# Nanobody mutants against a B12-binding domain-containing protein from Methanosarcinaceae

Target sequence: MSKEEMLKELSDAVISCKKDAVIAAVEKARSEGIPPAEIIEKGLAAGMNEVGILFERGKLFLPHVMMAAGAMEAGVNLLEADLPKDSVSKKLGVIVNGTV

Starting nanobody, numbered sequentially along the chain: QVQLVESGGGLVQSGDSLRLSCTASGRISSIDILGWYRQAPGKRRELVADIFDDGITNYADSVKGRFTISRDNTKDTVYLQMNSLKPEDTAVYYCNALILRGGEDYWGKGTQVTVSS

Structure prediction before any mutation:
């Protein structure tokens, strides 16, 4: 499966409001080496942008938008769960406070 | 490419029930949302209820607790059970099928529901 196909699968899962499909697509994209930032912006957020277009066009309503956002959030949370909590957060906090 | 056929409309009294059905035919394997809209004379068409292929539902506030949408994916059919009908529910009811990717939707011809007081 190509990178473009995996990114489309991510966006489609968000558009369909399918939390479990988002989780599965995130795991697949990550295992194939797609960077987390790219998964989020080019996959998940791209899907949310389409949801917004459908909402503006009167095809979807606020409960659908909230469900899609919840599905995206599940995918983002999965990516964050793989990061070392203490090492990453503490390093970023120390760097910012240290003023370099 | 997708055809929708509604049935079940009619003339009823206030407080009565009706059940609408709509069957989709054609290239239907990708329909994400089936739904019901209604349009009263001189008013804009409004969403009544819709249902995702996994059973998640949404309702207009004006029909919550009175109307129930359901879907049989094996028959590509959506149902609207309308209880405690009011004269304000009088409208042409339209079936809609939506493919979320690209926003392509299909409409039925509509079925008249008339609720007399």
């Amino acid at each position: 499966m190509s990178k473009e196909e995996m990114l489309k699968e991510l966006s489609d899962a968000v558009i369909s409001c399918k939390k479990d499909a988002v989780i599965a697509a995130v795991e697949k994209a990550r295992s194939e080496g797609i960077p987390p930032a790219e998964i989020i912006e080019k996959g998940l957020a791209a899907g949310m942008n389409e949801v917004g277009i459908l909402f503006e066009r009167g095809k979807l309503f606020l409960p659908h938008v909230m469900m899609a956002a919840g599905a995206m959030e599940a995918g983002v949370n999965l990516l964050e769960a793989d990061l070392p909590k203490d090492s990453v957060s503490k390093k970023l906090g120390v760097i910012v406070n240290g003023t370099v | 490419q997708v055809q929708l056929v509604e049935s079940g409309g009619g003339l009823v009294q206030s407080g009565d029930s009706l059940r609408l059905s709509c069957t989709a035919s054609g290239r239907i394997s990708s329909i994400d949302i089936l739904g019901w809209y209604r349009q009263a004379p001189g008013k804009r068409r409004e969403l009544v209820a819709d249902i995702f292929d996994d059973g998640i539902t949404n309702y207009a506030d004006s029909v919550k607790g009175r109307f129930t949408i359901s879907r049989d994916n094996t028959k590509d059919t959506v149902y609207l059970q309308m209880n405690s009908l009011k004269p304000e529910d009088t409208a042409v009811y339209y079936c809609n099928a939506l493919i979320l990717r690209g926003g392509e939707d299909y409409w039925g011809k509509g079925t008249q529901v008339t609720v007399s007081s």

All structures and outcomes here come from computation, and none reflects a measured affinity.

## F52V/N58Q/L100M

With F52V/N58Q/L100M, predicted binding is much weaker than for the starting design. In the starting nanobody, F52 of CDR2 rests against the target's C17, H64 and M67, while N58 hydrogen-bonds to target H64. L100, in CDR3, lies on the hydrophobic target residues I15 and L60. The mutant cannot be placed reliably on the target, and with all these sites altered together, no single change can be blamed.

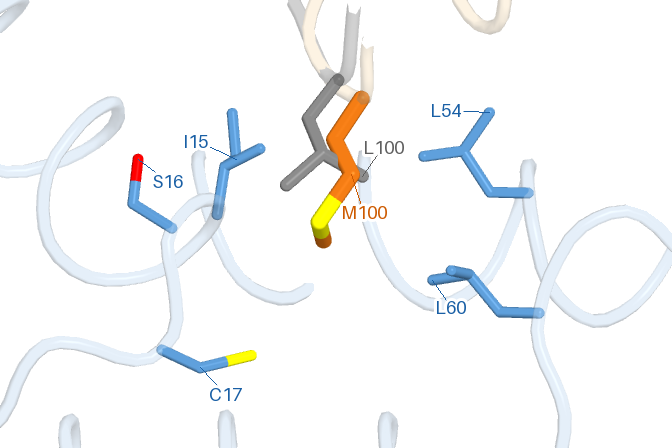
L100M near target I15, S16, C17, L54 and L60, with the old side chain in gray, the new one in orange and target residues in blue. Each close-up shows one of several predicted models, with close polar atoms joined by dashes; the text goes by what most predictions agree on, which may be fewer bonds.

## F52A

F52A makes the modelled interaction stronger. Alanine gives up the ring's contacts with target C17 and M67 and only grazes H64, and binder D54 stops packing against target K18. In exchange, binder I33 and I56 settle against target H64, and binder N58 against target P63. Removing the bulky ring may let these neighbours approach the target helix more closely. This mutant becomes the best design so far.

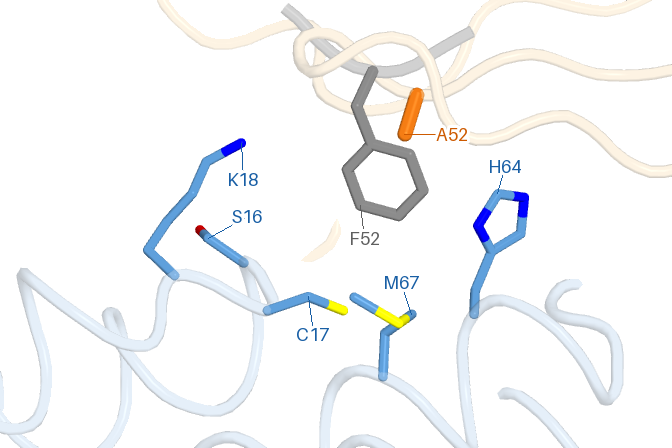
F52A with target S16, C17, K18, H64 and M67.

## Y59S

Y59S is predicted to be harmless, leaving binding about where it was. Neither tyrosine nor serine at this CDR2 position keeps up a contact with the target, which fits the lack of effect. The change is not kept.

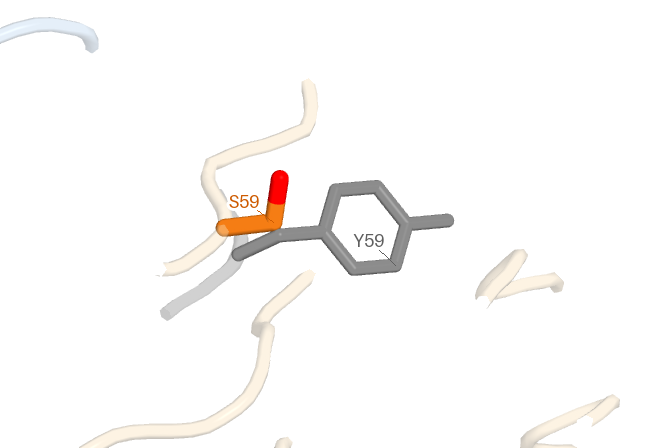
Y59S, with no target residue near enough to be drawn.

## D50M/A52L/Y59S

Predicted affinity is far lower for D50M/A52L/Y59S, and no dependable complex emerges. In the best design so far, D50 of CDR2 hydrogen-bonds to target H64, and A52 sits at the edge of that histidine. Methionine cannot replace the carboxylate as a hydrogen-bond partner, while leucine adds bulk nearby. Losing the polar contact is a plausible cause, although this mutant does not separate the effects.

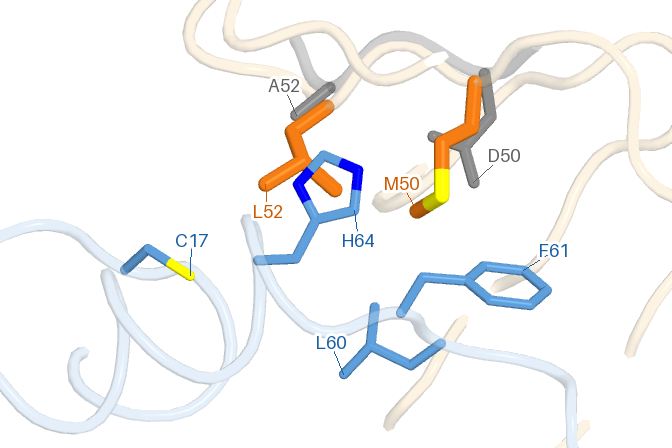
D50M and A52L laid onto the earlier design's pose, with target C17, L60, F61 and H64.

## D50M/I56M/Y59S

The modelled interaction also gets much weaker with D50M/I56M/Y59S. Binder I56, in CDR2, had been lying against target H64 and M67, and here a flexible side chain replaces its branched one. The hydrogen-bonding carboxylate of binder D50 is again gone, and the binding mode is uncertain. Sharing D50M with the previous mutant casts suspicion on that change, though it is never tested alone.

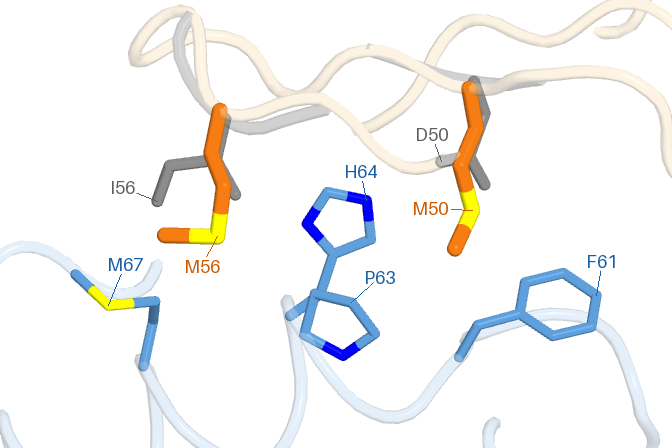
D50M and I56M laid onto the earlier design's pose, with target F61, P63, H64 and M67.

## L100Y

L100Y is predicted to be very harmful. The CDR3 leucine nestles among target I15, L54 and L60, an aliphatic patch well matched to its greasy side chain. With tyrosine, the model finds no convincing placement for the nanobody. The rigid ring and its hydroxyl probably suit this patch poorly in both shape and polarity.

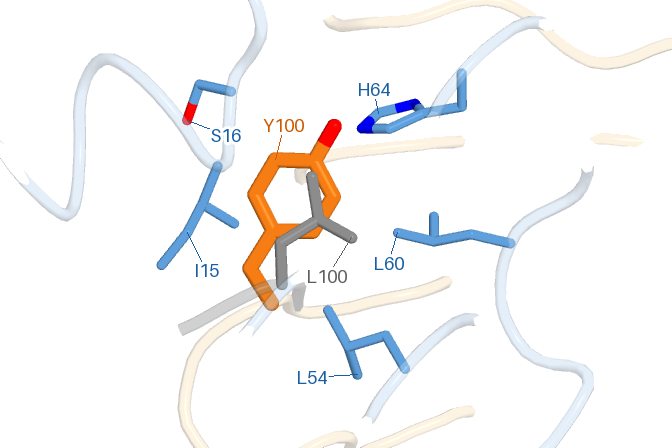
L100Y with target I15, S16, L54, L60 and H64.

## A52V/D54E/N58A

For A52V/D54E/N58A, predicted binding is far weaker, with no well-defined complex. Before these CDR2 changes, A52 brushes target H64, D54 forms a salt bridge with target K18, and N58 leans on target F61 and P63. Glutamate keeps the charge but alters its reach, alanine removes most of a packing side chain, and valine adds branching near the histidine. Any of these could contribute.

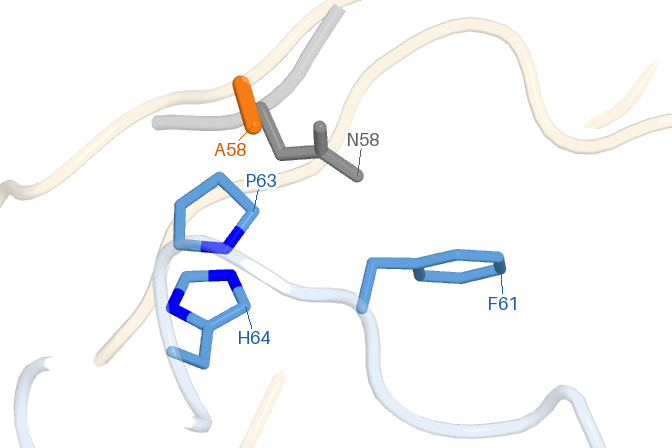
N58A laid onto the earlier design's pose, with target F61, P63 and H64.

## I33A

On its own, I33A makes predicted affinity much lower. This CDR1 isoleucine came into contact with target H64 when binder position 52 became alanine. Trimming it as well leaves no trustworthy binding mode. With alanine at both binder positions, there may be too little side chain left to support the histidine.

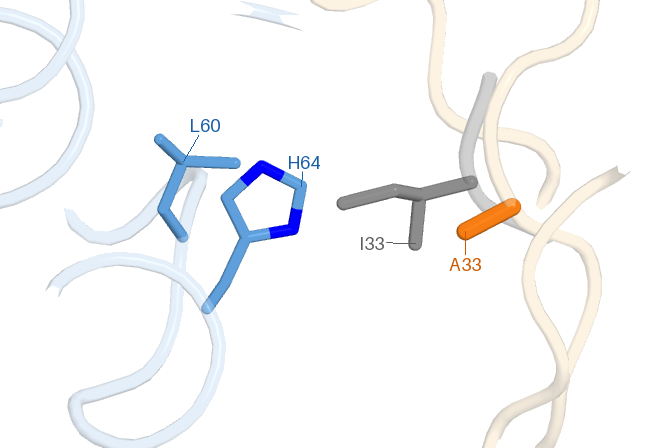
I33A with target L60 and H64.

## D50E

D50E greatly weakens the modelled interaction. The aspartate's hydrogen bond to target H64 gives way to a complex that cannot be modelled with confidence. Since glutamate has the same charge and is just one methylene longer, fit seems to matter here. Both glutamate and the methionine tried earlier may be too long for the space.

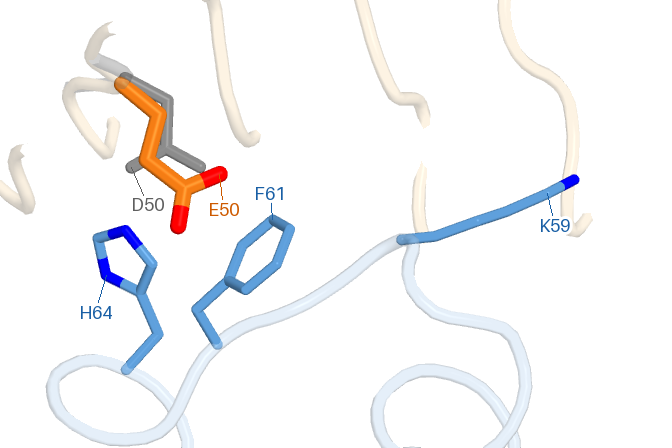
D50E laid onto the earlier design's pose, with target K59, F61 and H64.

## R101S

Predicted binding is much weaker after R101S. The CDR3 arginine forms a salt bridge with target D12, though it also lies near the positive charge of target K8. Serine removes both the attraction and the repulsion, and the nanobody no longer has a clear position on the target. The arginine's long reach and ion pair apparently outweigh the cost of the nearby lysine.

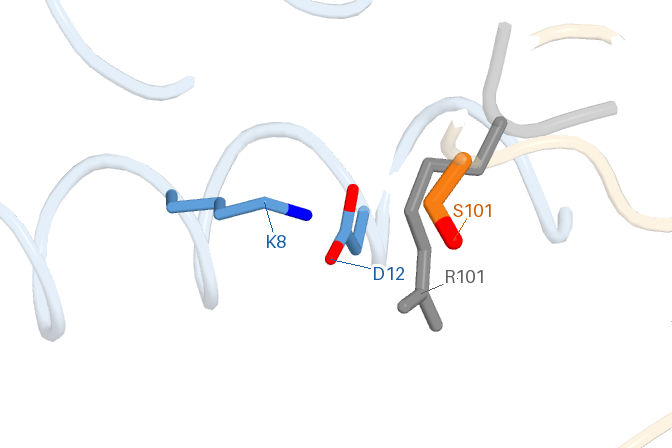
R101S with target K8 and D12.

## I33A/L34V/A52L

With I33A/L34V/A52L, predicted affinity is higher. Binder position 33 loses its contact with target H64, position 34 in CDR1 has no lasting target contact before or after, and L52 only skims the histidine, as alanine did.

The gains appear elsewhere. Framework residue L47 now lies against target K59 and L60, and binder D50 against target F61. Meanwhile, binder D50 loses its hydrogen bond to target H64, binder I56 leaves that histidine, and binder D53 loses its salt bridge to target K18. The interface thus shifts toward the target's K59–F61 loop.

I33A was very harmful alone in the predictions, so context matters. Leucine at binder position 52 may make up for the volume lost at 33, but L34V could also play a part. All three changes carry forward in the new best design so far.

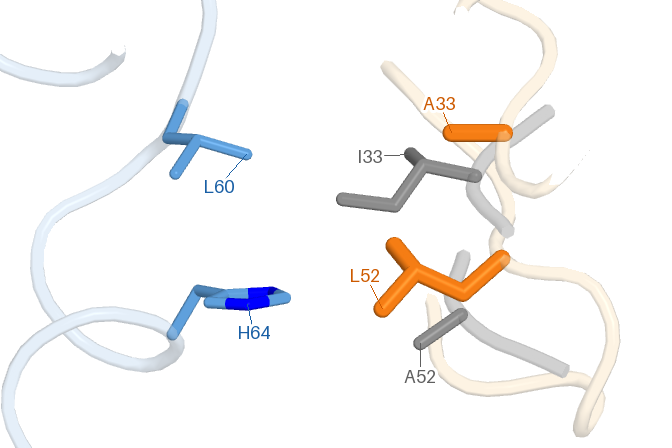
I33A and A52L with target L60 and H64.

## D105Y

D105Y is predicted to be strongly harmful. This CDR3 aspartate pairs with target K59, in the loop that the nanobody now leans on more heavily. Uncharged tyrosine cannot form that salt bridge, and the mutant has no reliable docked arrangement. The lost charge is a likely reason, perhaps along with the added bulk.

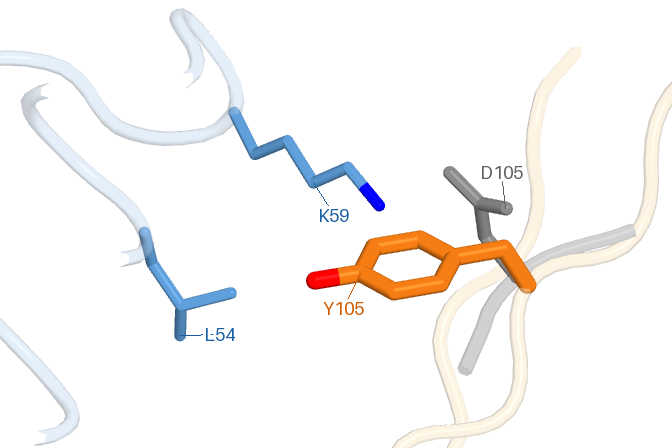
D105Y laid onto the earlier design's pose, with target L54 and K59.

## G102Y

The modelled interaction gets far weaker with G102Y. The CDR3 glycine makes only glancing contact with target E50, yet replacing it leaves the complex unresolved. So light a contact hardly explains the result. Glycine may allow a backbone turn or a close approach that tyrosine cannot.

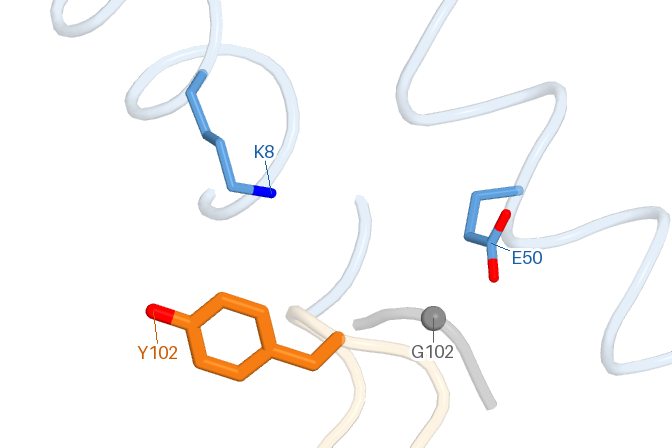
G102Y with target K8 and E50.

## Y59S

When Y59S is made in the background that includes I33A/L34V/A52L, predicted binding is stronger. Tyrosine and serine both just brush target F61, so the contacts do not account for the gain. The same change was neutral earlier, which suggests that its effect depends on the surrounding residues or on how the nanobody sits. Serine is kept in the best design so far.

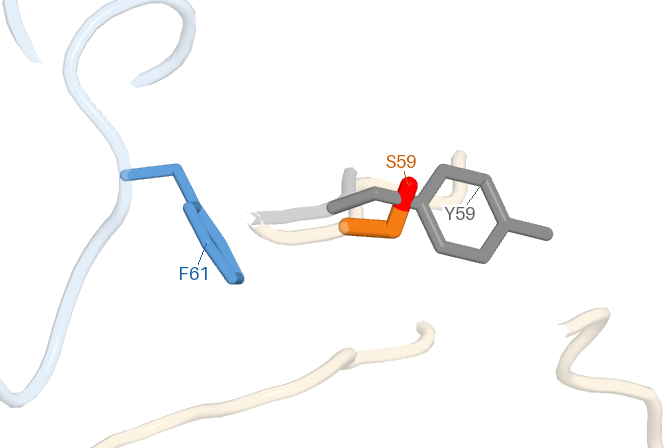
Y59S with target F61.

## L98F

Predicted affinity is much lower with L98F. The CDR3 leucine rests against target K59, whose long hydrocarbon stem offers a nonpolar surface. Phenylalanine is hydrophobic too, but it yields no credible complex. Its broad, flat ring may crowd the lysine or the adjoining target loop.

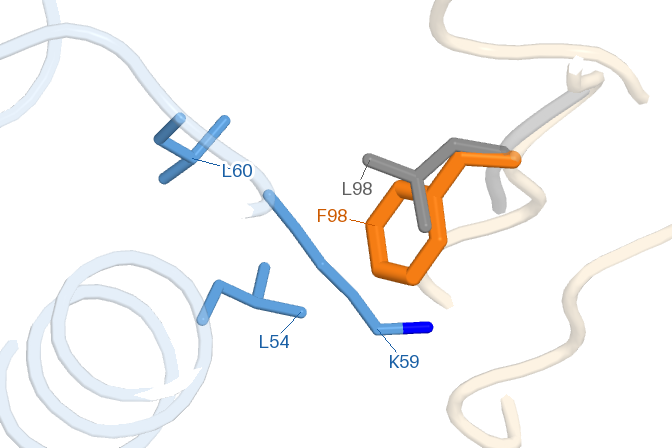
L98F laid onto the earlier design's pose, with target L54, K59 and L60.

## N58L/L100I/R101W

N58L/L100I/R101W makes predicted binding far weaker. In the best design so far, N58 contacts target F61, and L100 sits against target I15, L54 and H64. Binder R101 hydrogen-bonds to target S11 and the backbone of K8, and forms salt bridges with target D12 and E50. The mutant's placement is unreliable. Tryptophan cannot reproduce the arginine's charged network, which would agree with R101S, but the other changes may also matter.

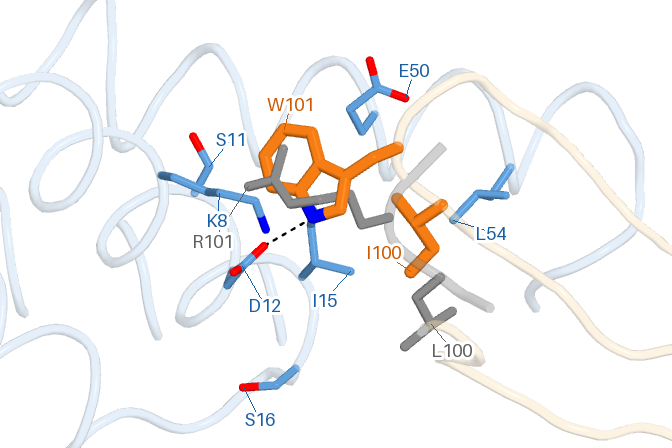
L100I and R101W with target K8, S11, D12, I15, S16, E50 and L54.

## The final design

The best design overall carries I33A/L34V/F52L/Y59S relative to the start. Its predicted binding is much stronger than the starting nanobody's, and its interface is modelled with confidence.

Final sequence: QVQLVESGGGLVQSGDSLRLSCTASGRISSIDAVGWYRQAPGKRRELVADILDDGITNSADSVKGRFTISRDNTKDTVYLQMNSLKPEDTAVYYCNALILRGGEDYWGKGTQVTVSS

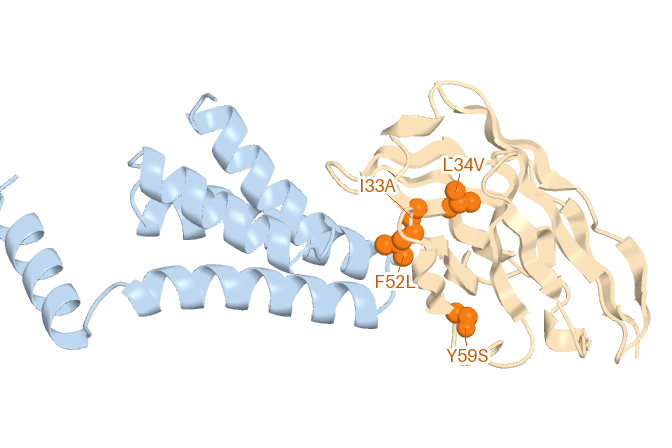
The whole final complex, with the target in pale blue, the binder in pale orange and side chains that differ from the start as orange spheres.

## What this target wants from a binder

The predictions favor a CDR3 that pairs charges with the target and covers its hydrophobic surface with aliphatic side chains. Binder R101 supplies a long, positive side chain for target D12 and E50, while binder D105 supplies a negative one for target K59. Leucine suits binder position 100, against target I15, L54 and H64, and position 98, against target K59. Binder G102 is best left as glycine, with its backbone hydrogen-bonding to target E50 in the final model.

The target's K59–F61 loop is the other anchor. Hydrophobic framework residue L47 covers it, and the short polar side chains of binder D50 and N58 rest on target F61. Around target H64, the favored binder residues are A33, V34 and L52 taken as a set, and in that background serine is preferred to tyrosine at binder position 59.

The predictions argue against aromatic replacements at binder positions 98, 100, 102 and 105, against removing the arginine at 101, and against lengthening the aspartate at 50. They also disfavor alanine at both 33 and 52 together, so changes at those binder positions are best judged in combination.